The target was a bacterial putative pre-16S rRNA nuclease.

Target sequence: MRLLGIDYGKKRVGLAISDEEGRFAFPHAIIANDKRLLEVVQNICLEKGVREIVIGESRDYEGKENIIMKHVHAFKKILEEKTGLLVHLEPEFLTSRQARPVKTGPKRQARKMKAEQKRPLDDSAAAIILQSFLDKKRESNT

Starting minibinder sequence: MSPRARRTYEQVRGKIKYVLEHDDFTPESKRAIFAQIALIMKDIGDDELGRLTRRHLRRYERDPTLRVAEEGFREILRAVEERL

All structures and binding outcomes here were computed, not measured experimentally.

## Design 1: positions 18 and 28

Mutating binder tyrosine 18 to lysine and glutamate 28 to methionine was predicted to diminish binding greatly. Tyr18 had rested against target Asp19 and Phe26 and hydrogen-bonded to Glu20, while Glu28 had sat near the target's similarly charged Asp123. The variant could not be placed reliably, so its contacts offered no explanation. The starting design remained the current lead.

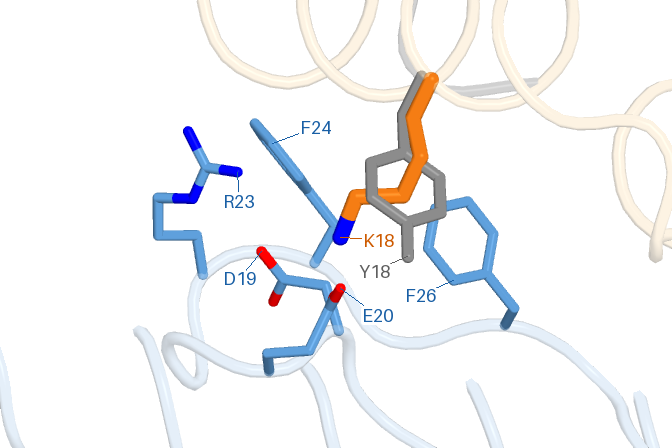
Tyrosine 18 (gray) to lysine (orange), overlaid on the earlier pose, with target Asp19, Glu20 and Phe26 in blue. Only one of the repeated predictions is pictured each time, with dashes for its possible hydrogen bonds; the text counts only contacts that most of the models share.

## Design 2: position 36

With glutamine 36 to leucine, in the binder's second helix, the modelled interaction got much stronger. Gln36 had only grazed the target, whereas Leu36 settled against its Pro27, Ser124, Ala127 and Ile128. This largely nonpolar patch probably suited a hydrocarbon side chain better than an amide. The design became the current lead.

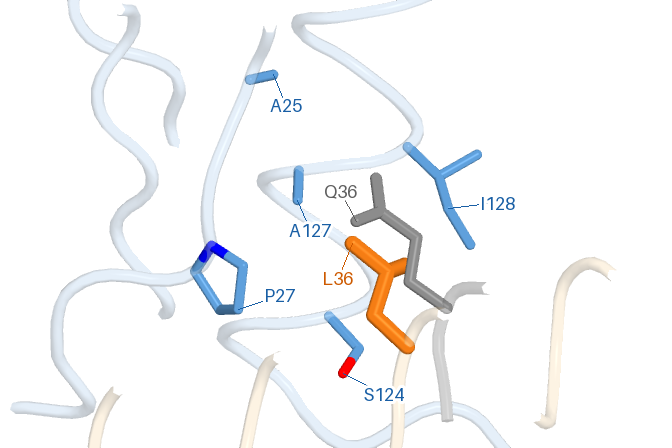
Glutamine 36 to leucine, with target Pro27, Ser124, Ala127 and Ile128.

## Design 3: positions 15 and 33

Changing binder lysine 15 to methionine and isoleucine 33 to threonine was computed to be about neutral. Met15 stayed against target Phe24 and Phe26 but lacked lysine's hydrogen bonds to Gln131 and the Ala25 backbone. The smaller Thr33 only brushed target Phe26 and Pro27, where isoleucine had packed. Binder Ser29 gained a hydrogen bond to the target's Pro27 backbone, while binder Gln11 lost its bond to target Asp135. Neither mutation was kept.

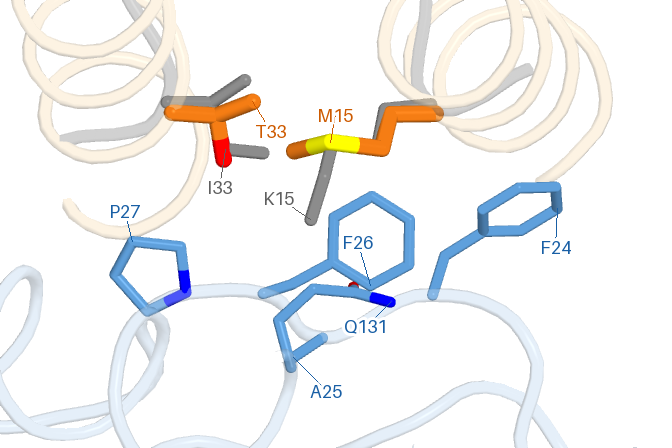
Lysine 15 to methionine and isoleucine 33 to threonine, with target Phe24, Phe26, Pro27 and Gln131.

## Design 4: positions 14 and 33

A binder carrying glycine 14 to tryptophan and isoleucine 33 to phenylalanine was inferior by the score and was dropped. Trp14 reached target Asp19, Phe24 and Phe26, where glycine had made little contact, but Phe33 held target Pro27 without Phe26. Among other shifts, binder Asp24 formed a salt bridge with target Lys48, and binder Lys15 lost its hydrogen bond to the target backbone. Either new ring may have disturbed the fit.

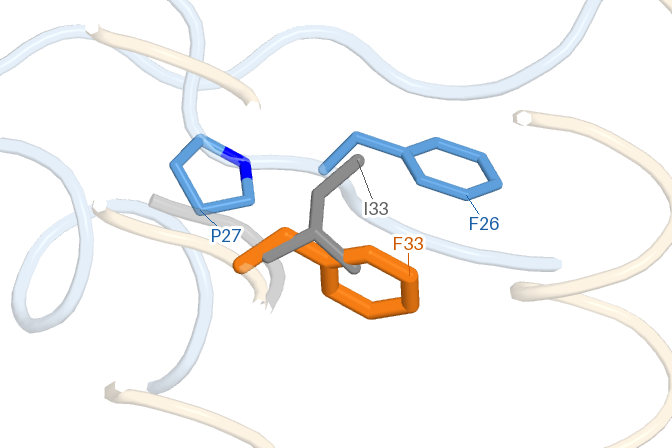
Isoleucine 33 to phenylalanine, with target Phe26 and Pro27.

## Design 5: position 14

Glycine 14 to isoleucine, in the binder's first helix, was computed to be highly unfavorable. Ile14 pressed against target Phe24, which glycine had scarcely reached. That added contact did not explain the loss, although a branched side chain might have hindered the helix's close approach. Gly14 was retained.

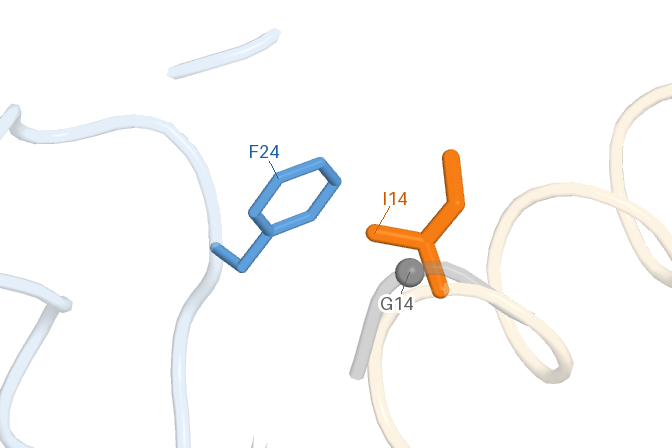
Glycine 14 to isoleucine, with target Phe24.

## Design 6: positions 15 and 27

Binder lysine 15 to methionine, paired with proline 27 to arginine, was expected neither to help nor to hurt. Met15 preserved contact with target Phe24 and Phe26 without lysine's hydrogen bonds, and binder Gln11 again lost its bond to target Asp135. Neither proline nor arginine at binder position 27 engaged the target consistently. The current lead was unchanged.

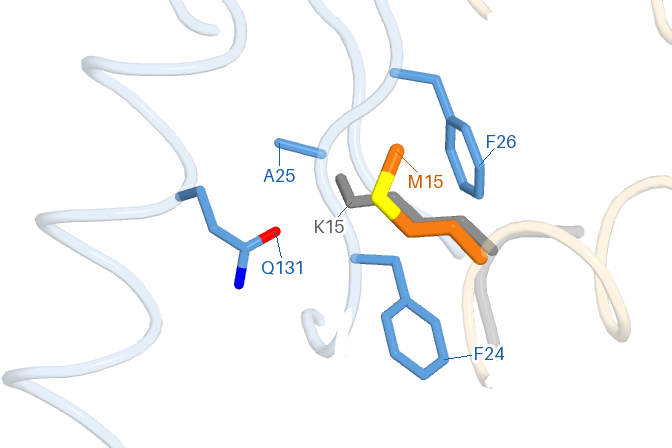
Lysine 15 to methionine, with target Phe24, Ala25, Phe26 and Gln131.

## Design 7: position 14

The modelled interaction got weaker on mutating binder glycine 14 to tyrosine. The ring made fuller contact with target Phe24, and binder Ser29 gained a hydrogen bond to the target's His28 backbone, but binder Ile33 came away from target Phe26. Accommodating a side chain here apparently cost packing elsewhere, and the mutation was discarded.

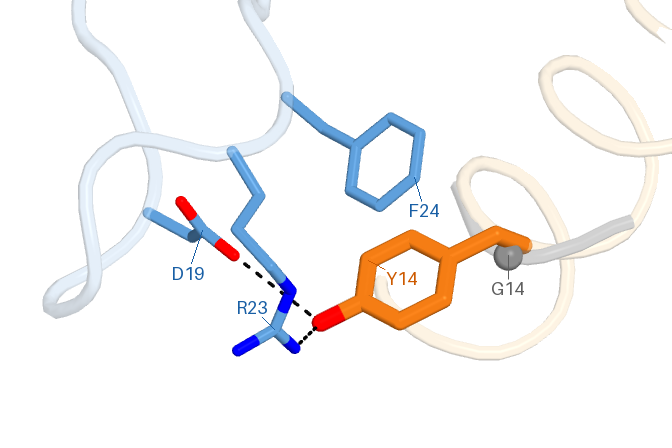
Glycine 14 to tyrosine, with target Asp19, Arg23 and Phe24.

## Design 8: positions 18 and 36

Together, binder tyrosine 18 to histidine and leucine 36 to glutamate were expected to hurt. His18 kept target Phe26 but lost Asp19, and Glu36 kept target Pro27 and Ser124 but lost Ala127 and Ile128. Binder Arg31 also approached the target's positively charged Arg119, and binder Lys15 lost its bond to target Gln131. A carboxylate plausibly suited the nonpolar patch poorly, though its effect was not isolated. The current lead stood.

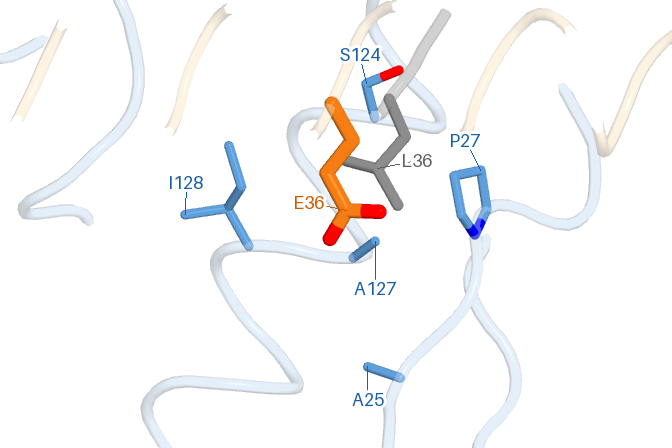
Leucine 36 to glutamate, with target Pro27, Ser124, Ala127 and Ile128.

## Design 9: positions 14 and 15

Combining glycine 14 to leucine with lysine 15 to methionine gave a binder far inferior by the score. Leu14 lay against target Phe24, Met15 retained only target Phe26, and the binder shifted position. Because Met15 had been tolerated in other pairings, filling the space beside Gly14 was the likelier cause. Neither mutation was carried forward.

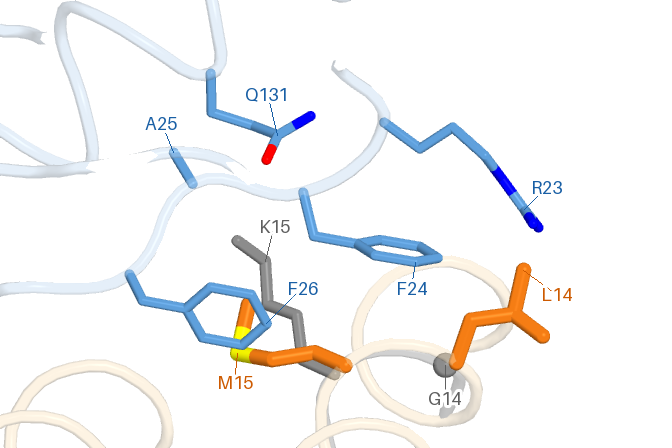
Glycine 14 to leucine and lysine 15 to methionine, with target Phe24, Ala25, Phe26 and Gln131.

## Design 10: positions 11 and 32

Mutating binder glutamine 11 to arginine and alanine 32 to glycine was predicted to boost binding. Arg11 kept contact with target Gln131, added Phe24 and replaced a hydrogen bond to Asp135 with a salt bridge. Gly32 only skimmed target Pro27, on which alanine had rested. Nearby, binder Glu28 met target Ala29 and hydrogen-bonded to the Ile30 backbone, while binder Ser29 bonded to the target's Pro27 backbone. Either the charge pairing or a closer seating of the second helix could have contributed. This design became the current lead.

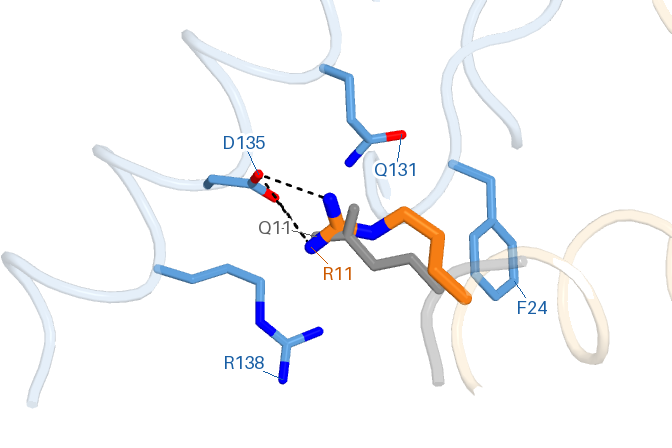
Glutamine 11 to arginine, with target Phe24, Gln131 and Asp135.

## Design 11: position 15

Alone, binder lysine 15 to methionine left the modelled interaction about as strong as before. Hydrogen bonds to target Gln131 and the Ala25 backbone disappeared, while packing against Phe24 and Phe26 persisted. This suggested that lysine's hydrocarbon stretch mattered more than its charged tip. The current lead kept Lys15.

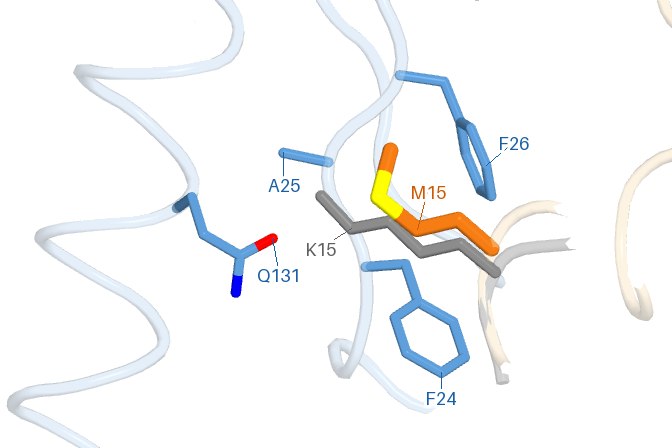
Lysine 15 to methionine, beside target Phe24, Ala25, Phe26 and Gln131.

## Design 12: position 11

Reverting binder arginine 11 to glutamine was roughly equivalent by the score. Gln11 still contacted target Phe24 and Gln131, with a hydrogen bond to Asp135 in place of the salt bridge. The gain in design 10 therefore probably owed more to Gly32, which was still present. Arg11 stayed in the current lead.

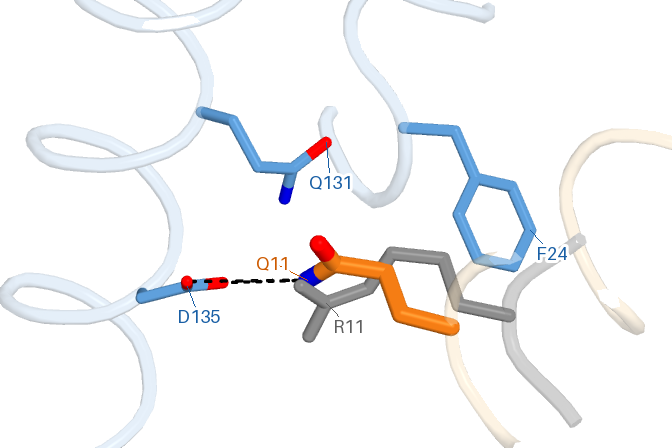
Arginine 11 to glutamine, with target Phe24, Gln131 and Asp135.

## Design 13: positions 18 and 33

Binder tyrosine 18 to arginine with isoleucine 33 to aspartate was computed to be strongly unfavorable and was set aside. Both original residues had leaned on target Phe26, and Tyr18 also on target Asp19. No dependable binding arrangement emerged for the variant. Surrounding that aromatic ring with charges may have been costly, but neither mutation could be singled out.

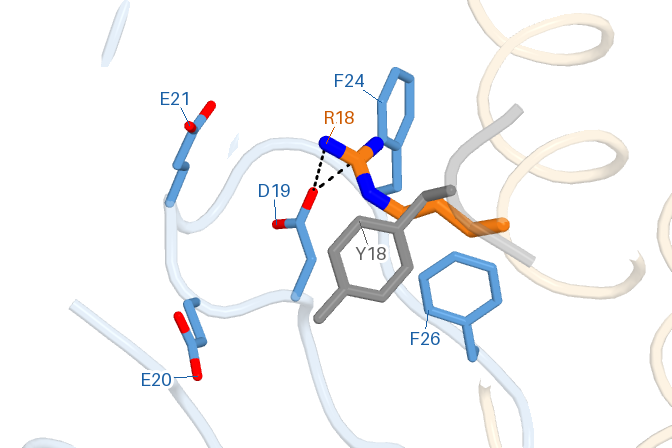
Tyrosine 18 to arginine, with target Asp19, Glu20, Glu21 and Phe26.

## Design 14: positions 11 and 36

Changing binder arginine 11 to glutamate and leucine 36 to phenylalanine was predicted to diminish binding. Glu11 lost target Phe24 and put a negative charge beside Asp135, the former salt-bridge partner. Phe36 covered target Pro27, Ser124 and Ile128, as leucine had, and added Ala127. Repulsion was a plausible cause, although the larger ring might also have fitted poorly. The current lead was retained.

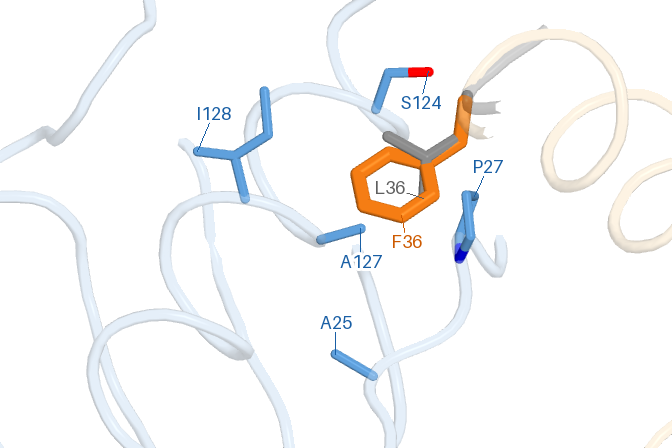
Leucine 36 to phenylalanine, with target Pro27, Ser124, Ala127 and Ile128.

## Design 15: position 18

Binder tyrosine 18 to lysine, this time alone, was predicted to leave binding essentially unchanged. Lys18 maintained contact with target Asp19 and Phe26, reached Phe24 and formed salt bridges with Asp19 and Glu21. These may have offset the loss of the ring and of binder Lys15's bond to target Gln131. The result in design 1 thus seemed to depend on Met28 or on the earlier sequence background. Tyr18 was kept.

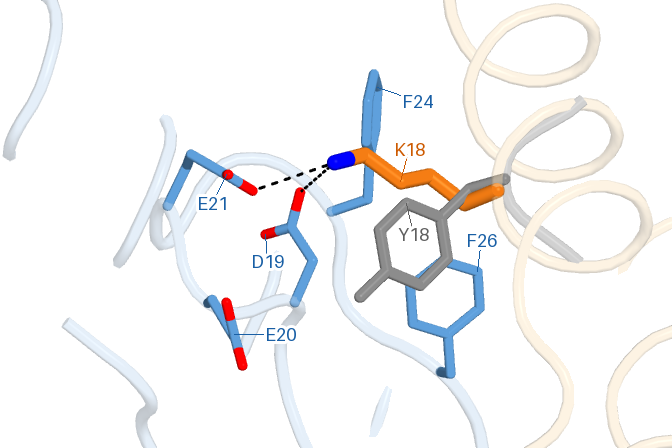
Tyrosine 18 to lysine, with target Asp19, Glu21, Phe24 and Phe26.

## Design 16: positions 15 and 28

A binder with lysine 15 to methionine and glutamate 28 to alanine was comparable to the current lead by the score and did not replace it. Met15 again kept the aromatic contacts without the hydrogen bonds. Ala28 gave up glutamate's contacts with target Ala29 and the Ile30 backbone, and binder Leu39 left target Pro120. These interactions appeared dispensable.

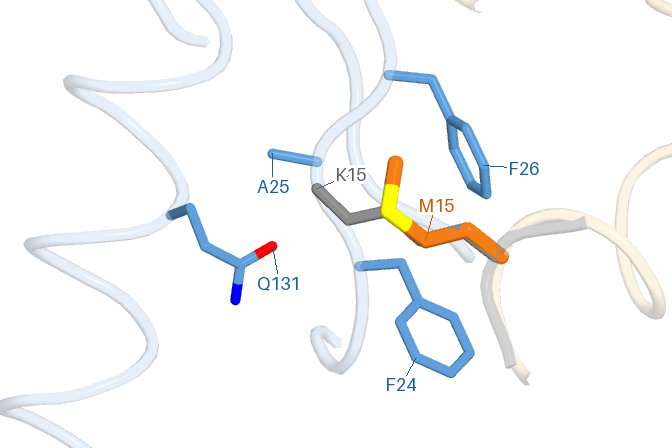
Lysine 15 to methionine, near target Phe24, Ala25, Phe26 and Gln131.

## Overall lead and target preferences

Design 10 was the best overall, far superior to the start by the score. It carried glutamine 11 to arginine, alanine 32 to glycine and glutamine 36 to leucine.

Final sequence: MSPRARRTYERVRGKIKYVLEHDDFTPESKRGIFALIALIMKDIGDDELGRLTRRHLRRYERDPTLRVAEEGFREILRAVEERL

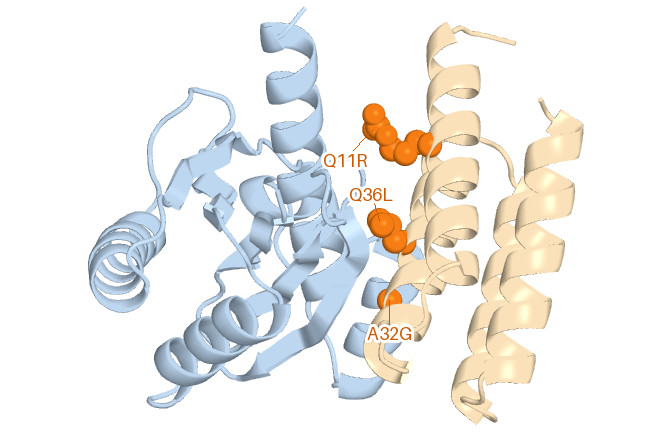
The final complex, with the target pale blue, the binder pale orange and side chains differing from the start as orange spheres.

The predictions favored a binder that covered the target's nonpolar surface. The clearest preference was for leucine at binder position 36, against target Pro27, Ser124 and Ile128. Binder Lys15, Tyr18, Val19, Phe25 and Ile33 surrounded target Phe26. Position 15 accepted the long chain of lysine or methionine, position 18 accepted tyrosine or, in the final background, lysine, and position 33 tolerated threonine alongside Met15. At binder position 11, arginine and glutamine served similarly as partners for target Asp135.

The predictions also favored glycine at binder position 14 and probably at 32. They disfavored every larger residue tried at 14, especially isoleucine and leucine. Acidic residues at binder positions 11, 33 and 36 also seemed best avoided, although each was tested only alongside another mutation.